# Minibinder variants against a Robinsoniella Ger(X)C family protein

The target is a Ger(X)C family germination protein from Robinsoniella, or possibly one domain of it.

Target sequence: MAIMLCLSGCTKRELEDRYFPLAVEVHKEEEGYRIEYALPNMGEETGQKKGGEEESEQEEKDTKEESAVGKTIEEAAKAYAAYVDKYIDSGHTKAIILGPEMLEDANTRKEMLTYFESHTSFARSISVFVYDDEGEESLVTKTASSIDSLGTYLQDLIKNNPDKKGVGTTLGDLLNFWHNNEEEVTIPQVHLKKDKPVVDGEVVFISSP

Starting binder: SITELLPRTWEDPPEDTEVIYEVEVFPDNGEKIRLFETEDGEYYLEYRGRKYKIDKSPDEMVELLEEAQQ

Co-folded model of the target and the binder:
């Protein structure tokens, strides 16, 4: 009973300890995919319990070292969830952020869209963005200390930039383009300016009729 | 075709010029085309590693590229 109780307690507590990310970010790696989530306030990382700064920094370094890479996007997602030891509930996702390499290759696009289509927690209404960072750091990482809710922030950028092409492009729009031989789809491109995400570009796919 | 839309000569923007808007176009059977506007209001097209100064905005160029695809 102690082993069952300990296992049940740990499993039960882990399933009840949930993260509700409002944004997910995916990048192509040389041999797979990297996934990151914009999680609710992670301010506990800065709560060192006393003056042992080196031990605290190594603990923070260990918790910041994420096993979020996998040969498939599903494997990357599972690696992330295992590393942070939380159930990741994607049902509230408001934004998908794509590295530009996710879009350059047809097989990679197919892998990405298949992943999101097959995981029904991702609503078709989720807004999609491209983030190109020459420094190769993710948008989630770069904004972690400055933006409380990146997913909400990005959704609000759509509302504030209605005149730009591709603003308001959703996961559903990408899936329709993929499945229905649509002539064009446009995705807003985001960059950091003065440490804030701005929509200042777009990625346009044009198919032959 | 894209070559019919290209200026005859290459032209890079001045050094240290900030890009304020960019569009990356992925045609179905072609290489990526990058269109950008600089802080000085100039427009450029990048294709196969060469930059060309153009007189059409990214939106206008996307429309022309779509028409070329038919």
């Amino acid at each position: 009973m102690a082993i069952m109780l300990c296992l049940s307690g740990c499993t039960k507590r882990e399933l009840e300890d949930r993260y509700f990310p409002l944004a997910v970010e995916v990048h192509k790696e040389e041999e797979g995919y990297r996934i990151e989530y914009a999680l609710p306030n992670m301010g506990e990382e800065t709560g060192q319990k006393k003056g042992g700064e080196e031990e605290s920094e190594q603990e923070e370094k260990d918790t910041k070292e994420e096993s979020a890479v996998g040969k498939t996007i599903e494997e990357a997602a599972k690696a992330y969830a295992a590393y942070v030891d939380k159930y990741i509930d994607s049902g509230h996702t408001k934004a998908i952020i794509l590295g530009p390499e996710m879009l350059e290759d047809a097989n990679t696009r197919k892998e990405m869209l298949t992943y999101f289509e097959s995981h029904t927690s991702f609503a078709r209404s989720i807004s999609v963005f491209v983030y190109d960072d020459e420094g190769e750091e993710s948008l989630v990482t770069k904004t972690a200390s400055s933006i409380d809710s990146l997913g909400t922030y990005l959704q609000d950028l759509i509302k504030n930039n209605p005149d730009k092409k591709g603003v308001g492009t959703t996961l559903g729009d990408l899936l329709n383009f993929w499945h229905n031989n649509e002539e064009e789809v446009t995705i807003p491109q985001v960059h950091l300016k003065k440490d804030k995400p701005v929509v200042d570009g777009e990625v346009v796919f044009i198919s032959s009729p | 075709s894209i070559t019919e839309l290209l200026p005859r000569t290459w032209e890079d923007p001045p050094e240290d010029t900030e890009v304020i808007y960019e569009v990356e176009v992925f045609p179905d059977n072609g290489e990526k085309i990058r269109l950008f506007e600089t802080e000085d209001g100039e427009y450029y097209l990048e294709y196969r590693g060469r930059k060309y100064k153009i007189d059409k905005s990214p939106d206008e160029m996307v429309e022309l590229l779509e028409e070329a695809q038919q």

All structures and outcomes here are computed rather than measured, with each effect judged by comparing predicted interfaces.

1. The starting binder is the first template, and it is changed by Y21E. Its Tyr21, on the first strand, lies against target Asp200 and Gly201 and hydrogen bonds to Glu202. What follows for predicted binding is a large impairment. The variant has no reliable pose, plausibly because it trades the ring for a negative charge beside two acidic target residues.

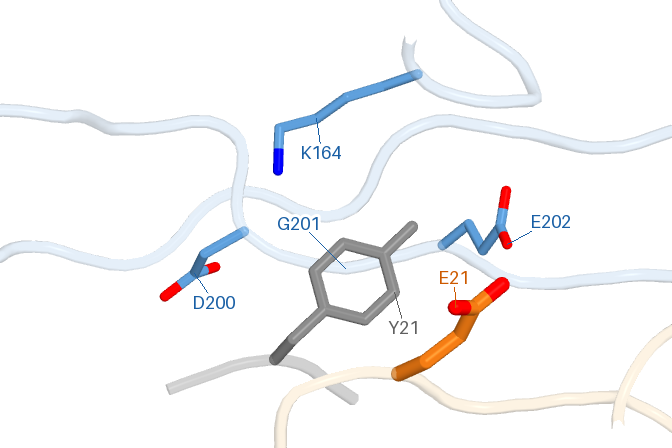
Y21E laid onto the template's pose near target Asp200, Gly201 and Glu202, with the old side chain gray, the new one orange and target residues blue. Each close-up shows one of several predicted models, with close polar atoms joined by dashes; the text counts only contacts that most of the models share.

2. V23S replaces binder Val23, a residue on the same strand that rests against target Glu202. For this edit, predicted binding is far lower. The binder can no longer be placed with confidence. Serine is smaller and less inclined to form a strand, so it may weaken both packing and backbone shape.

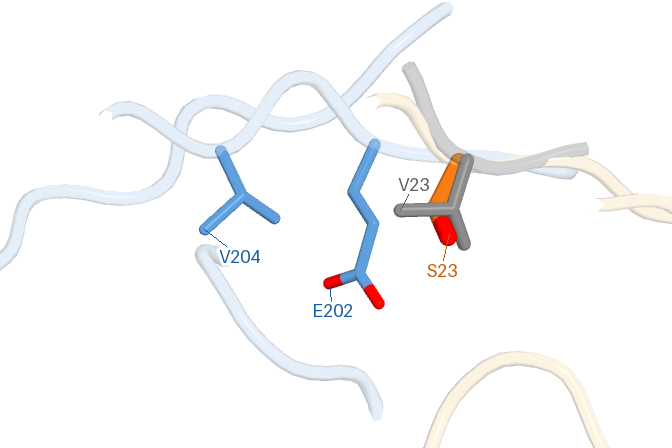
V23S laid onto the template's pose, with target Glu202 and Val204.

3. V62H alters the binder's helix, where Val62 only grazes target Lys165, Glu184, Val204 and Ile206. The prediction is weakened binding relative to the template. No dependable pose emerges, though a bulkier, more polar ring may fit poorly beside the target's two aliphatic side chains.

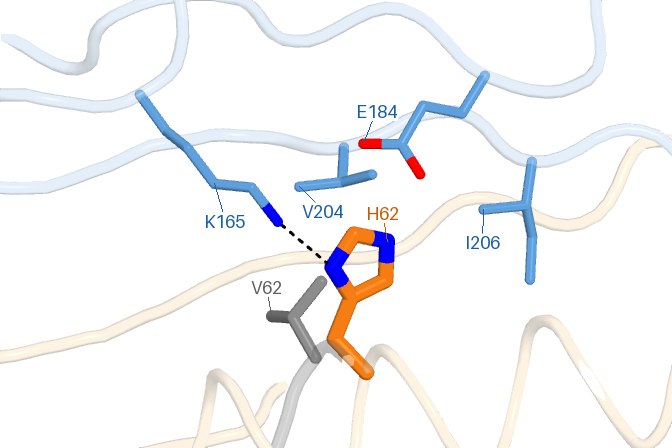
V62H with target Lys165, Glu184, Val204 and Ile206.

4. F26R changes binder Phe26, on the first strand, whose ring meets target Glu104, Val203 and Phe205 while its backbone pairs with Val204 and Ile206. As far as modelled binding goes, the edit is highly detrimental. The complex becomes uncertain. Arginine could in principle pair with Glu104, but it probably suits the neighboring nonpolar surface badly.

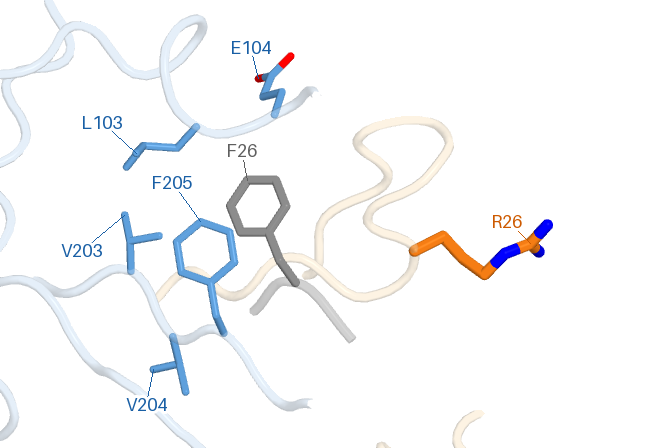
F26R laid onto the template's pose, with target Leu103, Glu104, Val203 and Phe205.

5. The binder's helix is changed by E66P. Glu66 forms a salt bridge with target Lys165, touches Ile206 and sits near the like charge of Glu184. The expected result is severely impaired binding. There is no trustworthy pose to inspect, but proline lacks the amide hydrogen a helix needs and likely distorts this one.

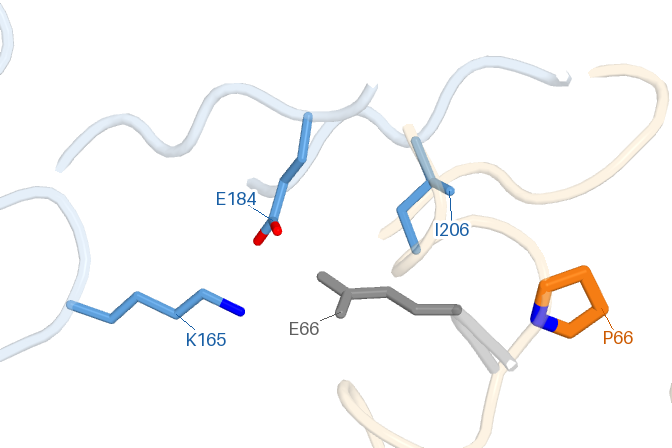
E66P laid onto the template's pose, with target Lys165, Glu184 and Ile206.

6. V25K replaces binder Val25, which leans on target Ile206 from the first strand. Computed binding is much lower with this edit. The variant finds no well-defined placement, perhaps because a long, charged side chain is costly to bury against isoleucine.

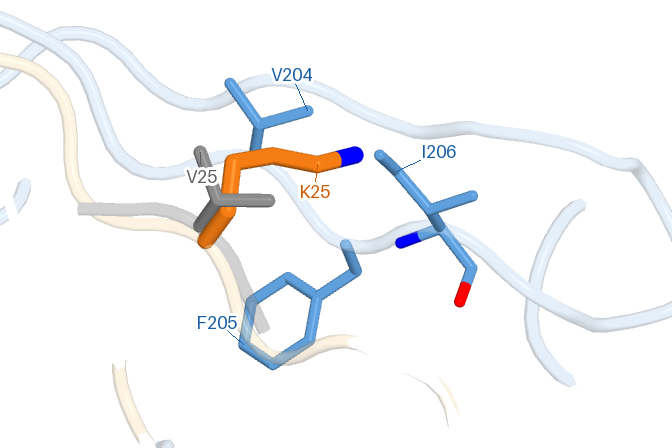
V25K laid onto the template's pose, with target Val204, Phe205 and Ile206.

7. Y21N returns to binder Tyr21, which covers target Asp200 and Gly201 and hydrogen bonds to Glu202. Binding is predicted to weaken relative to the template. Asn21 merely brushes Asp200, and neighboring binder Glu22 loses its hydrogen bond to target Gln189 and its packing against Gln189 and His191. Since a neutral replacement also loses ground, the ring itself seems to matter, with charge a likely extra penalty in step 1.

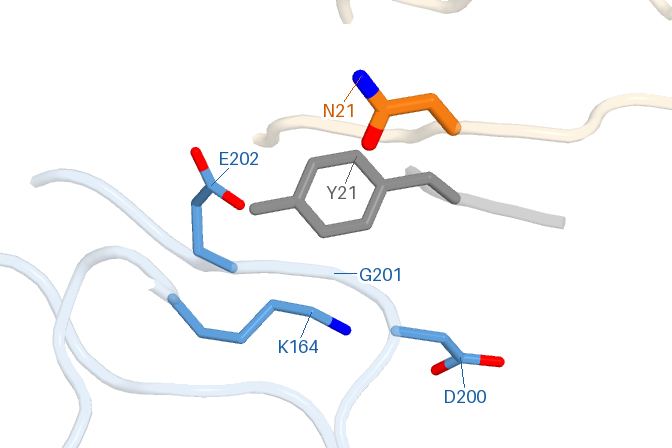
Y21N with target Lys164, Asp200, Gly201 and Glu202.

8. F26M removes the binder ring that sits against target Glu104, Val203 and Phe205. For predicted binding, the edit is detrimental. The pose is again unreliable, although the setback is smaller than with arginine. Nonpolar character may count for something here, while a flexible chain seems unable to stand in for a broad, rigid ring.

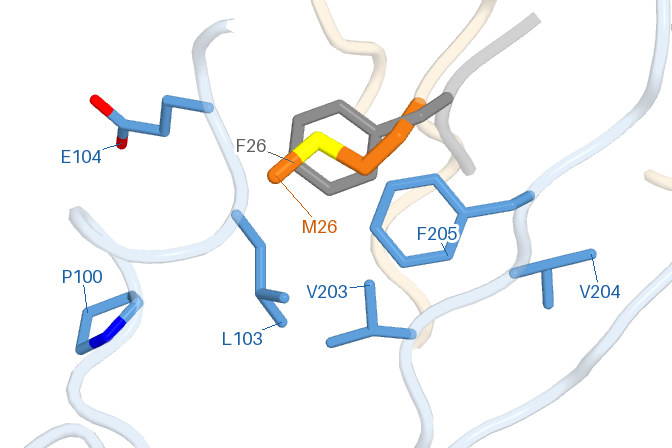
F26M with target Pro100, Leu103, Glu104, Val203 and Phe205.

9. The binder is changed by N29L, in the loop after the first strand, where Asn29 makes only glancing contact with target Ser208. A large impairment in modelled binding follows. No convincing pose remains, and so slight a contact does not explain the loss. Asparagine may support a turn that leucine adopts less readily.

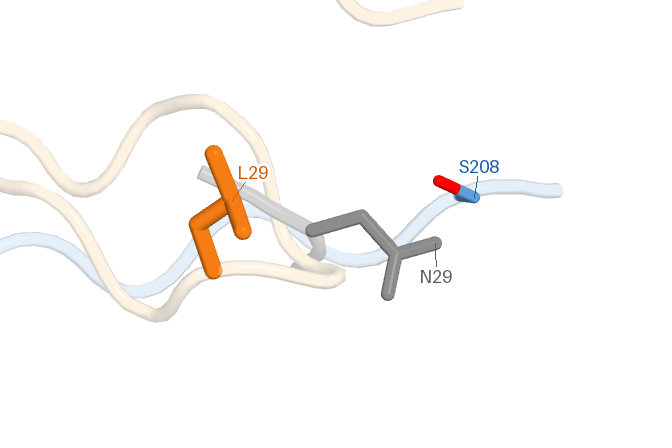
N29L laid onto the template's pose, with target Ser208.

10. P27L edits the end of the binder's first strand, where Pro27 scarcely reaches target Ile206. For this edit, predicted binding is higher, and the variant becomes the template. Leu27 packs against Ile206, and binder Glu22 no longer lies close to the like charge of target Asp132. Fuller nonpolar contact is the likely benefit, and removing proline may also relax the strand.

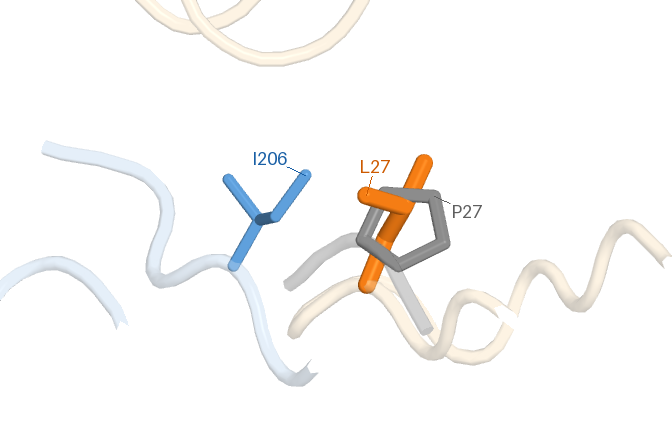
P27L with target Ile206.

11. E66I revisits binder Glu66, which in this template touches target Ile206 and lies near the negative charge of Glu184. The prediction is improved binding, so E66I joins P27L in the template. Ile66 keeps the Ile206 contact and also packs against target Glu183 and Glu184. It probably relieves repulsion and adds nonpolar surface while preserving the helix, as proline would not.

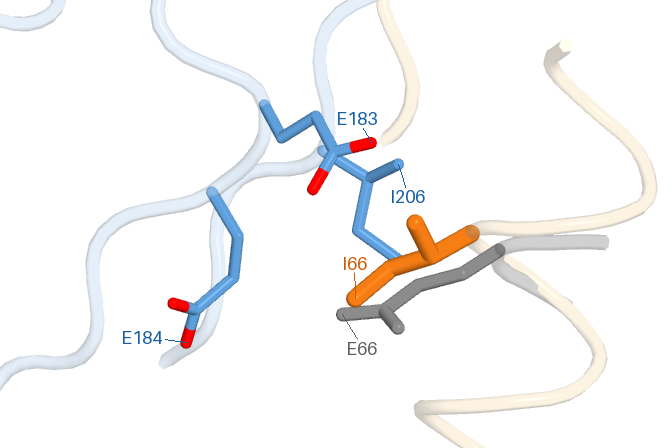
E66I with target Glu183, Glu184 and Ile206.

12. L65K changes Leu65, a binder helix residue in marginal contact with target Ile206. In terms of computed binding, it is strongly detrimental and is not kept. Lys65 does pack against Ile206, and binder Glu22 gains a hydrogen bond and packing with target Gln189, so the contacts do not account for the result. Leucine may support the binder's own core, where a charge would be costly.

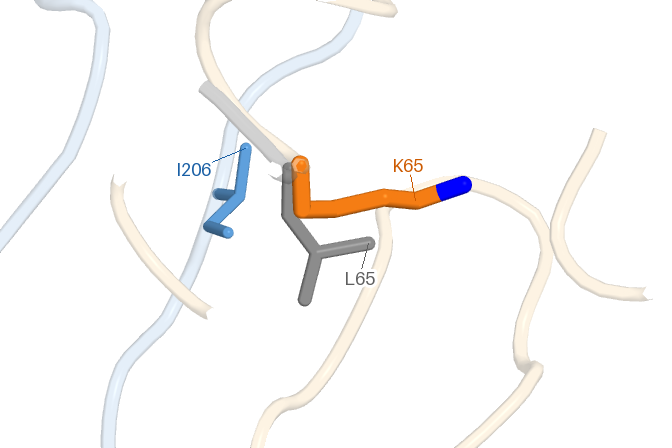
L65K with target Ile206.

13. The template is changed by F26V, at the binder position whose ring contacts target Glu104, Val203 and Phe205. Predicted binding is impaired, and Phe26 stays. Val26 retains the backbone hydrogen bonds to target Val204 and Ile206 but packs only against Phe205, while binder Glu24 now lies near the like charge of target Glu104. Together with arginine and methionine, this suggests that the site favors the ring's size and shape.

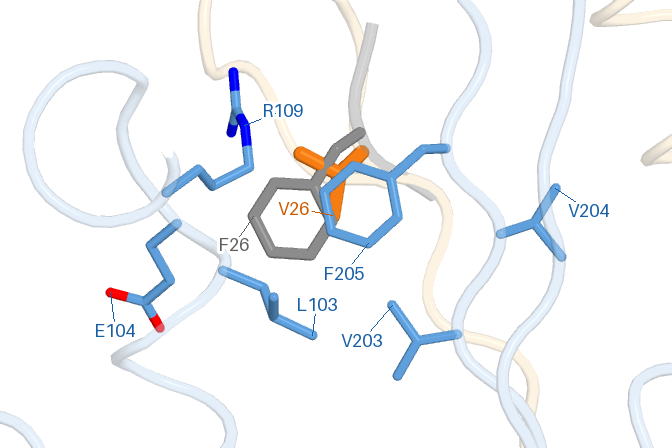
F26V with target Leu103, Glu104, Val203, Val204 and Phe205.

14. E24L replaces binder Glu24, on the first strand, which pairs through its backbone with target Glu202 and Val204. Modelled binding is higher, and the edit enters the template. Leu24 preserves that pairing and adds packing against target Val203, while binder Glu22 gains a hydrogen bond to target Gln189. The gain plausibly comes from covering a nonpolar residue and removing a negative charge near an acidic surface.

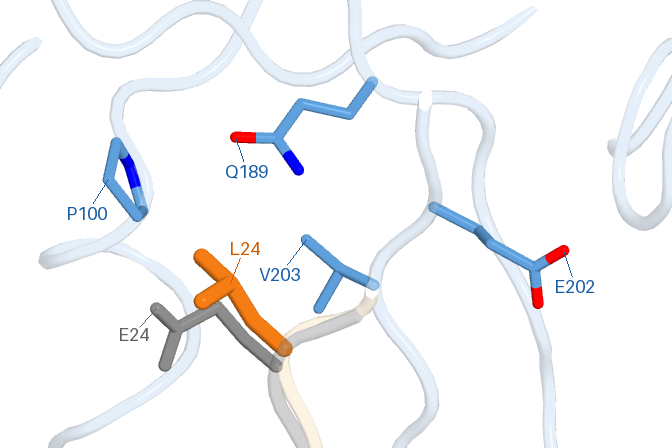
E24L with target Pro100, Gln189, Glu202 and Val203.

15. Q70Y alters the binder's last residue, Gln70, which touches and hydrogen bonds to target Glu183. Predicted binding is essentially unchanged relative to the template, which keeps Gln70. Tyr70 lies against target Glu183, Ser207 and Pro209 and hydrogen bonds to the side chain and backbone of Ser207. Binder Asp28 gains contact with target Phe205, but the hydrogen bond to Glu183 is lost, as is one from binder Gln69 to target Ser208. The gains and losses may cancel.

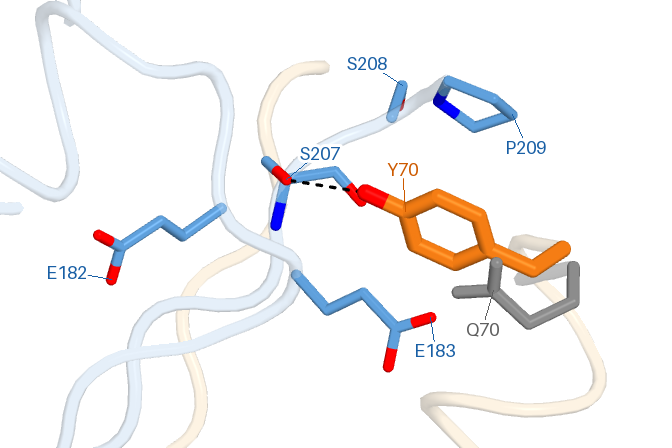
Q70Y with target Glu183, Ser207, Ser208 and Pro209.

The best design of the series carries E24L, P27L and E66I. It ranks far above the start in predicted binding, and its interface is modelled with confidence.

Final binder: SITELLPRTWEDPPEDTEVIYEVLVFLDNGEKIRLFETEDGEYYLEYRGRKYKIDKSPDEMVELLIEAQQ

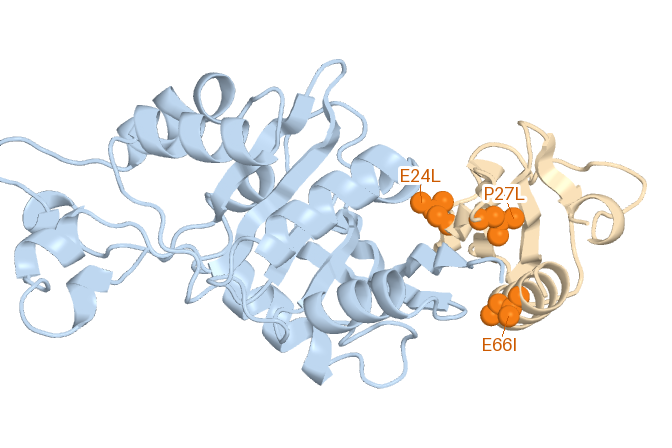
The whole final complex, with the target pale blue, the binder pale orange and the side chains from E24L, P27L and E66I as orange spheres.

The predictions favor a binder that pairs a strand with target residues Asp200 to Ile206, using the backbones of binder positions 22, 24, 26 and 28. Along that strand they prefer tyrosine at 21, over target Asp200 and Gly201, and phenylalanine at 26, between the target's Pro100 to Glu104 helix and its Val203 and Phe205. Aliphatic side chains fill in around them: valine at 23 and 25, and leucine at 24 and 27. Target Ile206 is a shared packing point for binder Val25, Leu27, Ile66 and Gln69, so both the strand and the helix contribute there.

The predictions disfavor replacing either ring with the non-aromatic residues tried, putting polar or charged side chains at binder positions 23, 25, 62 or 65, and placing proline in the helix at 66. Near this acidic target surface, glutamate fares worse than the favored residues at 21, 24 and 66. Binder Asn29, Val62 and Leu65 are best retained despite their modest contact with the target, and extra contacts at position 70 bring no clear predicted gain.